# Minibinder design against a Nocardiopsis DNA excision repair protein

The target is a DNA excision repair protein from Nocardiopsis, possibly a single domain of it.

Target sequence: MTIWASDNRSGQVREALTMLLSQGVIDDFRIRPDEEFPFHVQVPAGLVPMTEHQAAHFALGATVAHFGRLARGGNGI

Starting minibinder, 71 residues: SNLSKRQAAELERFLRMVIASPELQGALRESNYFPPPFEAGPAVVDELREIRKRVKSKKVRDAIDRVIAAQ

Co-folded model of the target and the binder:
């Protein structure tokens, strides 16, 4: 079942991170709602704890960069 | 080169989510994107314009235009 277009902002960020995971842009992520930095995103350099705001900026930028690379013919490598 | 049909559909779906998301629209207006780890990069809007030049799908081009116009 798809939970696309969740009616809260954390859900929208989670959906964007899920897409990045499926495309291999990130290695994993977890959400821990009771923490100051609830979004934990696994990248090659390590686990990066993020606020919702930081995670939104990261997810937007990473997605656009990914498709920018694909559009230029980089094949996502 | 052009995106595959699957890639274009995935990009369109993402852009529709941005159109529906005040949080993601706010991020687009306020800062350059931060590729991992939080490094400075080109403005997301500028990269969307570059993608638009290279994509043939009308649906994707229109979605990009709507995202940019919401600024």
């Amino acid at each position: 079942m798809t939970i696309w277009a969740s009616d809260n902002r954390s859900g929208q960020v989670r959906e964007a991170l899920t897409m990045l995971l499926s495309q291999g842009v990130i290695d994993d992520f977890r959400i821990r709602p009771d923490e100051e930095f609830p979004f934990h995103v696994q990248v090659p350099a390590g686990l990066v704890p993020m606020t919702e705001h930081q995670a939104a900026h990261f997810a937007l930028g990473a997605t656009v960069a990914h498709f920018g690379r694909l559009a230029r013919g980089g094949n996502g490598i | 080169s052009n995106l595959s049909k699957r890639q274009a559909a995935e990009l369109e779906r993402f852009l529709r989510m941005v159109i529906a998301s005040p949080e993601l629209q706010g991020a687009l207006r306020e800062s350059n994107y931060f590729p991992p780890p939080f490094e400075a990069g080109p403005a997301v809007v500028d990269e969307l314009r570059e993608i638009r030049k290279r994509v043939k799908s009308k649906k994707v081009r229109d979605a990009i235009d709507r995202v940019i116009a919401a600024q």

The site centers on a target helix that presents H57, a hydrophobic stretch including L60, V64, F67 and L70, and the basic residues R69 and R72. The starting binder meets it with three helices and adjoining loops.

All structures here are computed, and every statement about binding is a prediction from a modeled interface, not a measurement. Each variant is made from, and compared with, the best design so far, called the template. Substituted positions always belong to the binder.

## 1. Positions 3, 7, 13 and 24

The substitutions are L to S at position 3, Q to R at 7, R to L at 13 and L to V at 24. L3 touches target L70 and A71, Q7 target L70 and L24 target A56, while R13 has no steady partner.

The combination is predicted to be very damaging, and the binder cannot be placed reliably. Trimming two interface leucines may remove needed hydrophobic surface.

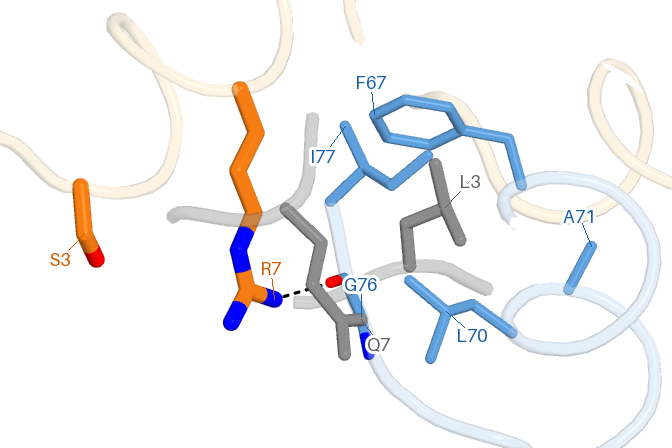
Q to R at position 7 and L to S at 3, with old side chains gray, new ones orange, and target F67, L70, A71, G76 and I77 blue. These views use one predicted model apiece and draw its polar contacts as dashes; the text counts only contacts that most of the models share.

## 2. Positions 2 and 37

This variant changes N to S at position 2 and P to G at 37, both in loops. N2 grazes target A71, and P37 makes no lasting contact.

Predicted binding is improved, and this becomes the template. The new residues only brush the target, but binder E30 and S31 gain hydrogen bonds to target H53 and H57 respectively, and Y33 meets target M50. A more flexible loop may let these neighbors settle.

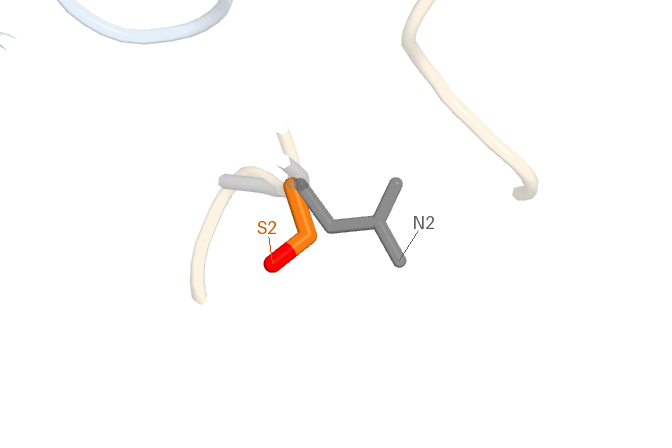
N to S at position 2, with no target residue near enough to draw.

## 3. Positions 27, 33, 38 and 44

The changes are A to L at position 27, Y to E at 33, F to S at 38 and V to A at 44. A27 skims target A56, H57 and L60. Y33 lies against target M50 and Q54, F38 against target V43 and F58, and V44 against target V64.

The set is predicted to be advantageous and is carried forward. The binder shifts: L27 contacts target R9, A56 and H57, while E33 meets target A65 and forms a salt bridge with R69. A44 keeps target V64, and S38 has no stable contact. The new charge pair and added packing may outweigh the lost aromatic contacts.

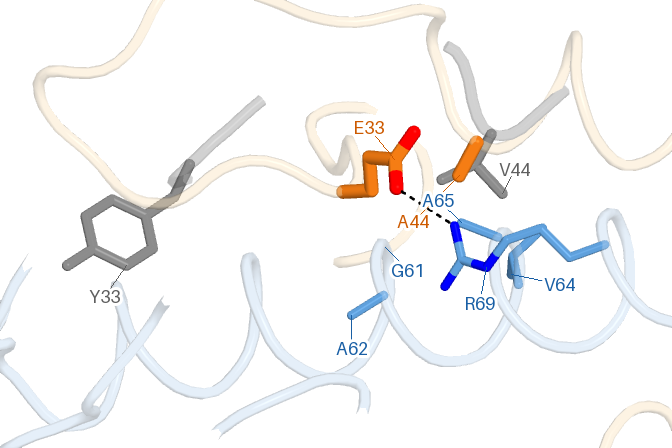
Y to E at position 33 and V to A at 44 near target V64, A65 and R69, with the old binder laid onto the new pose.

## 4. Positions 3 and 28

Here L to A at position 3 joins L to F at 28. L3 rests on target L70 and A71, and L28, in helix 2, on target L60.

The variant is expected to be a much weaker binder, with no dependable placement. Alanine may leave a gap, or phenylalanine may fit poorly against L60.

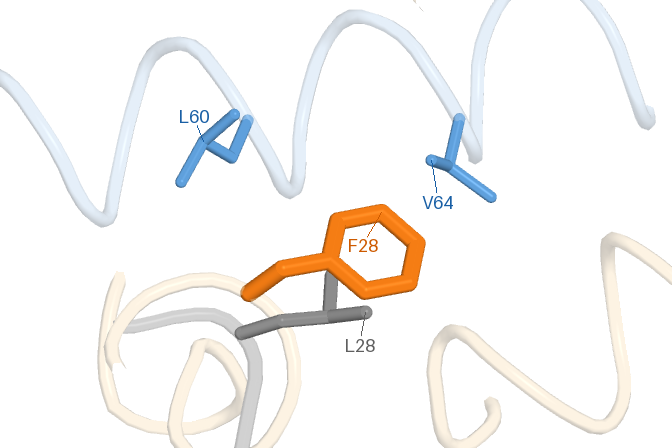
L to F at position 28 beside target L60 and V64.

## 5. Positions 2, 27, 35 and 47

The substitutions are S to K at position 2, L to A at 27, P to R at 35 and E to L at 47. S2 hydrogen-bonds to the backbone of target A71, L27 touches target R9, A56 and H57, and P35 target V48 and F58. E47, in helix 3, lies along target V64 and G68 and pairs with R72.

Predicted binding is sharply reduced, and no clear binding mode emerges. Likely costs are removing the salt bridge and putting arginine on a hydrophobic patch.

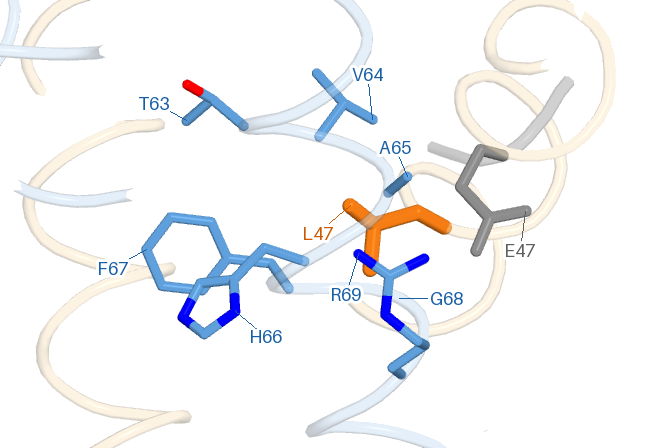
E to L at position 47 near target V64 and G68, with the variant laid onto the template's pose.

## 6. Positions 30 and 54

This variant has E to D at position 30 and R to S at 54. E30 grazes target H57, and R54 touches target A71 and the like-charged R72.

The pair is predicted to be tolerated, without a gain, so the template stays. D30 still grazes H57, and S54 keeps only A71. Reduced repulsion may offset the lost packing.

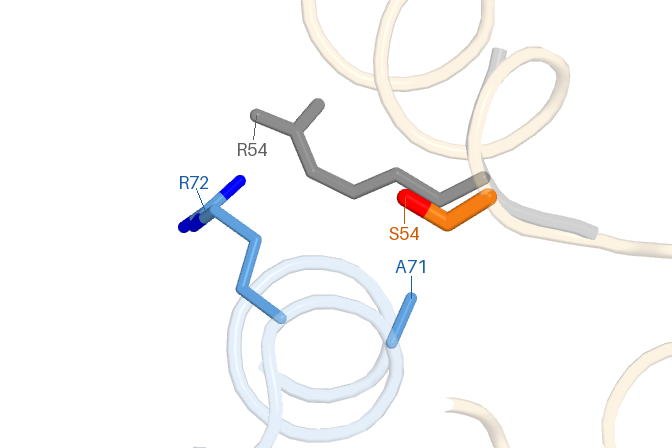
R to S at position 54 beside target A71 and R72.

## 7. Positions 2 and 51

S to D at position 2 accompanies I to Y at 51. S2 contacts target A71, while I51, in helix 3, sits against target F67, G68 and A71.

The changes are predicted to be severely damaging, leaving the binder's position uncertain. The helices probably approach closely at G68, with little room for tyrosine, though the aspartate may contribute.

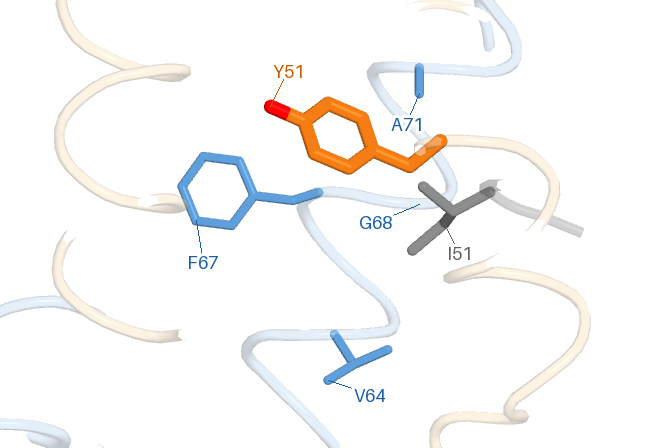
I to Y at position 51 with target V64, F67, G68 and A71.

## 8. Positions 7 and 23

The changes are Q to Y at position 7, in helix 1, and E to K at 23, in helix 2. Q7 touches target L70, and E23 target R9.

The variant is expected to be a weaker binder. Y7 retains L70, but K23 puts a positive charge beside R9, making repulsion a plausible cause.

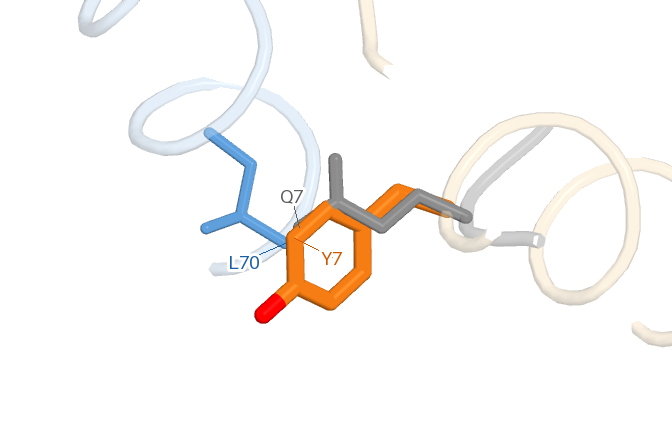
Q to Y at position 7 beside target L70.

## 9. Positions 7 and 32

Q to V at position 7 is paired with N to D at 32. Q7 contacts target L70, and N32 lightly touches target H57, F58, G61 and A62.

Predicted binding is essentially unchanged, and the template is kept. V7 reaches target L70 and I77, and D32 brushes target H57. New contacts around I77 may compensate for binder L3 leaving target L70 and A71.

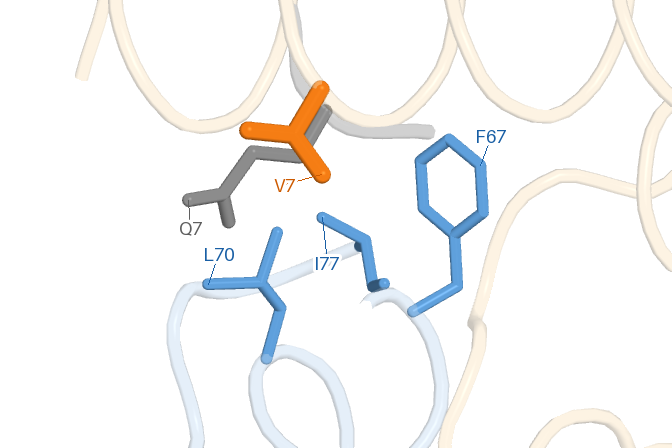
Q to V at position 7 with target F67, L70 and I77.

## 10. Positions 11, 35, 47 and 48

The substitutions are L to F at position 11, P to F at 35, E to Q at 47 and L to I at 48. L11 touches target F67, P35 target V48 and F58, and L48 target V64. E47 bridges to target R72.

The set is predicted to be tolerated but is not adopted. F11 and I48 keep their partners, F35 meets target V43 and F58, and Q47 lies on target V64 and A65. The salt bridge seems dispensable here, perhaps because hydrophobic packing is preserved.

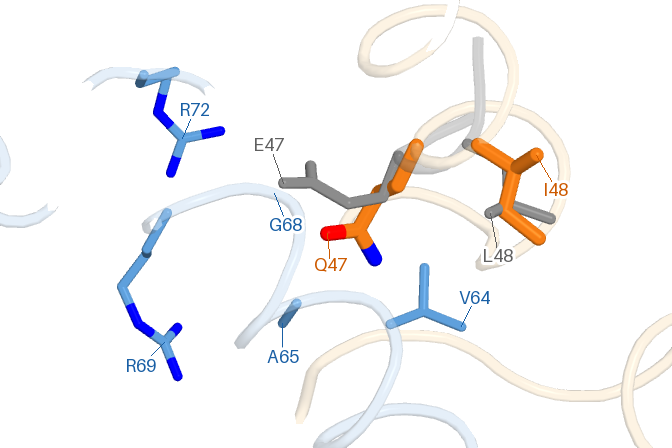
E to Q at position 47 and L to I at 48 near target V64, A65 and R72.

## 11. Positions 7 and 47

Two side chains shorten: Q to N at position 7 and E to D at 47. Q7 touches target L70, and E47 target V64, G68 and R72.

Predicted binding is greatly reduced. D47 keeps its contacts, including the salt bridge, while N7 moves to target F67, G76 and I77. Binder L3 loses target L70 and A71, and E10 loses target F67. Reaching R72 with a shorter acid may strain packing elsewhere.

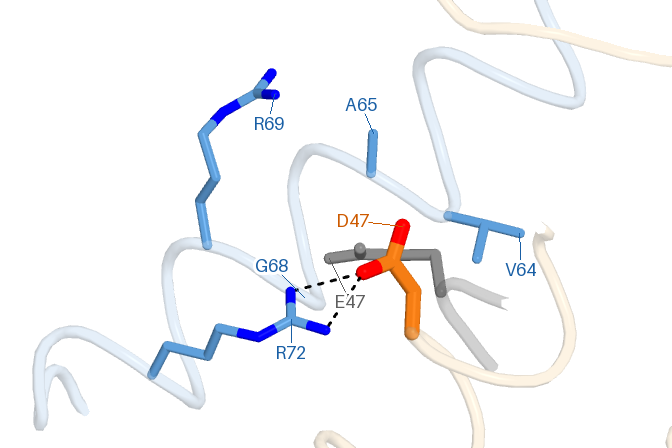
E to D at position 47 with target V64, G68 and R72.

## 12. Positions 32 and 47

N to Q at position 32 comes with E to D at 47. N32 skims the target around H57, and E47 pairs with target R72.

This is expected to be a far weaker binder. The salt bridge persists and Q32 grazes H57, but binder L3, F14 and L27 lose target A71, F67 and R9 respectively. Aspartate, shared with variant 11, is the likely cause, although it is never tested alone.

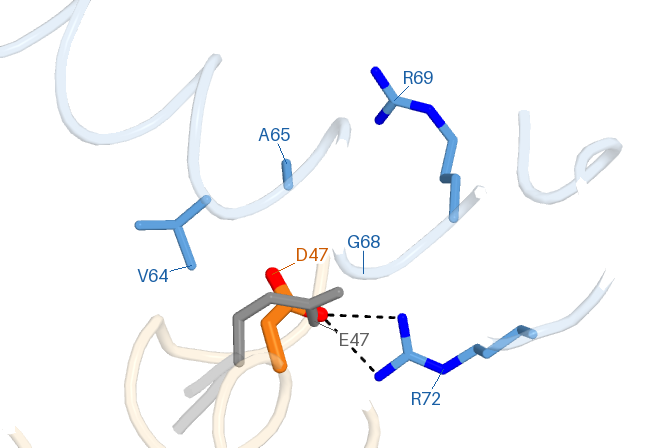
E to D at position 47 beside target V64, A65, G68, R69 and R72.

## 13. Positions 14, 17, 27 and 47

The changes are F to I at position 14, M to F at 17, L to H at 27 and E to G at 47. F14, in helix 1, nestles among target I3, W4, L60, T63, V64 and F67, and M17 brushes the target around W4. L27 touches target R9, A56 and H57, and E47 target V64, G68 and R72.

The set is predicted to be highly damaging and yields no trustworthy complex. Losing the ring could leave a cavity, and glycine could loosen helix 3.

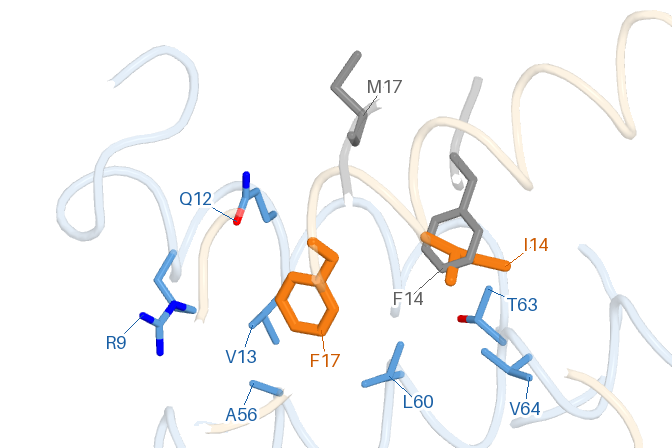
F to I at position 14 and M to F at 17 near target Q12, L60, T63 and V64.

## 14. Positions 17 and 47

This variant combines M to K at position 17 with E to L at 47. M17 grazes target I3, W4 and A5, while E47 contacts target V64, G68 and R72.

Predicted binding is much reduced, and the arrangement is unresolved. Leucine offers R72 no polar partner, and lysine may be costly to bury near W4.

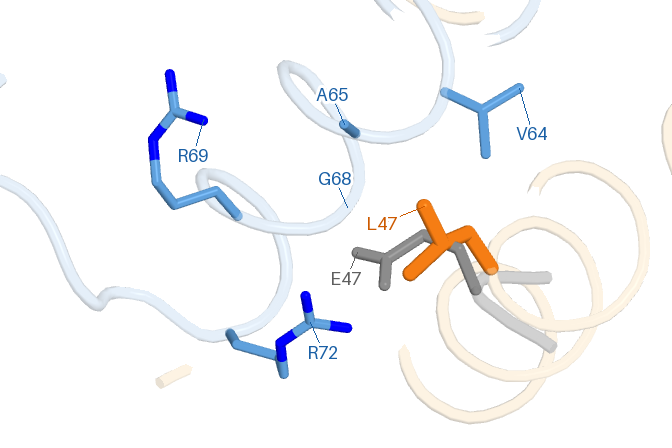
E to L at position 47 with target V64, G68 and R72.

## 15. Positions 28 and 31

The substitutions are L to Y at position 28 and S to N at 31. L28 rests on target L60, and S31 hydrogen-bonds to target H57.

The pair is predicted to be strongly damaging. Y28 still meets L60 and N31 has a backbone hydrogen bond to H57, but the binder shifts, separating its F14 from target F67 and E33 from target A65. The larger side chains may push it out of register.

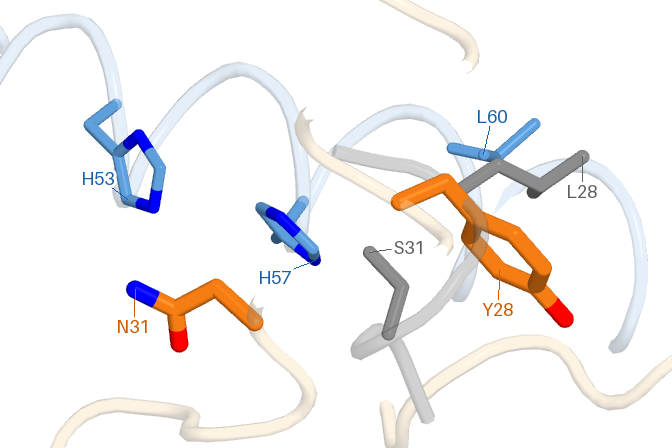
S to N at position 31 and L to Y at 28 near target H53, H57 and L60, with the old binder laid onto the new pose.

## 16. Positions 27 and 50

L to S at position 27 joins E to R at 50. L27 touches target R9, A56 and H57, and E50 only grazes target R72.

The variant is expected to be a stronger binder and becomes the template. S27 hydrogen-bonds to R9, and binder R13, M17 and L24 gain target W4, Q12 and R9 respectively. The small polar residue may let this region settle, outweighing the like charges of R50 and R72.

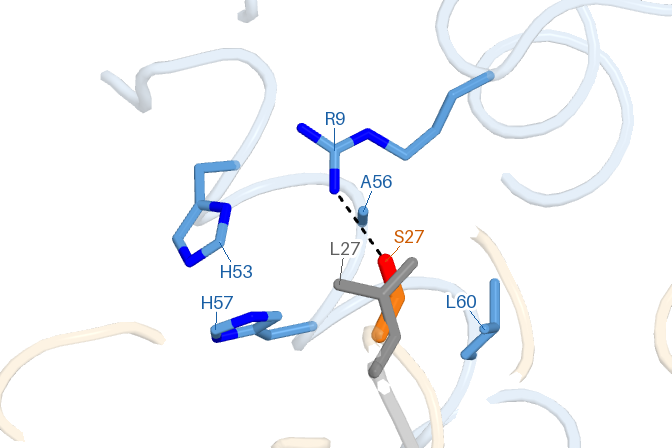
L to S at position 27 with target R9, A56 and H57.

## 17. Positions 7, 14, 28 and 32

The changes are Q to V at position 7, F to L at 14, L to T at 28 and N to W at 32. Q7 touches target L70, F14 target W4, L60, T63 and V64, and L28 target L60. N32 shares a backbone hydrogen bond with target H57.

Predicted binding is heavily reduced, with no reliable placement. Shrinking two residues that cover L60 may hollow out the interface, though the bulky tryptophan could also interfere.

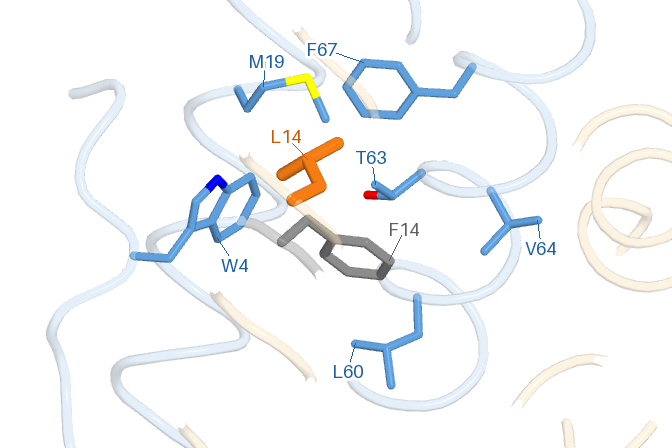
F to L at position 14 near target W4, L60, T63 and V64, with the variant laid onto the template's pose.

## The resulting design

Variant 16 is the best overall and is expected to be a far stronger binder than the start. Its differences, accumulated from variants 2, 3 and 16, are S2, S27, E33, G37, S38, A44 and R50, and its interface is modeled with confidence.

Final sequence: SSLSKRQAAELERFLRMVIASPELQGSLRESNEFPPGSEAGPAAVDELRRIRKRVKSKKVRDAIDRVIAAQ

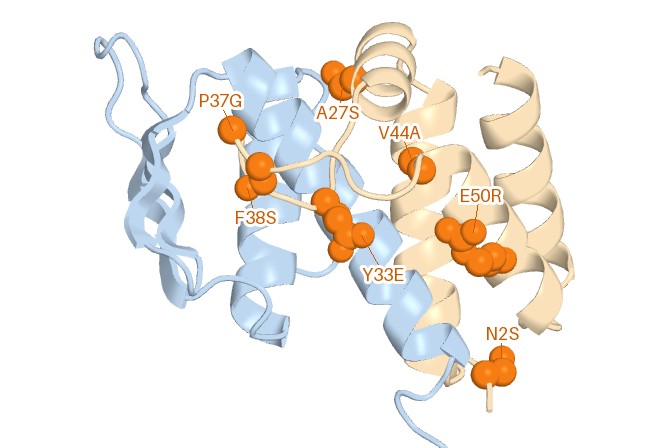
The final complex, with the target pale blue, the binder pale orange and side chains that differ from the start as orange spheres.

## What this target wants from a binder

Because substitutions always come in groups, preferences at single positions are inferences. The predictions favor hydrophobic cover for the target helix: an aromatic F14 over target W4, L60, T63 and V64, L28 on target L60, I51 against target F67 and G68, and L3 near target L70. Positions 11, 35 and 48 accept other nonpolar side chains.

Around this core, they favor acidic E23 and E33 facing target R9 and R69, a small polar S27 beside target R9, and a flexible G37. Position 47 appears to need a long polar side chain, glutamate or glutamine.

The predictions argue against aspartate, leucine or glycine at 47, smaller residues at 3 or 14, aromatics or threonine at 28, tyrosine at 51, and positive charge at 23 or 35.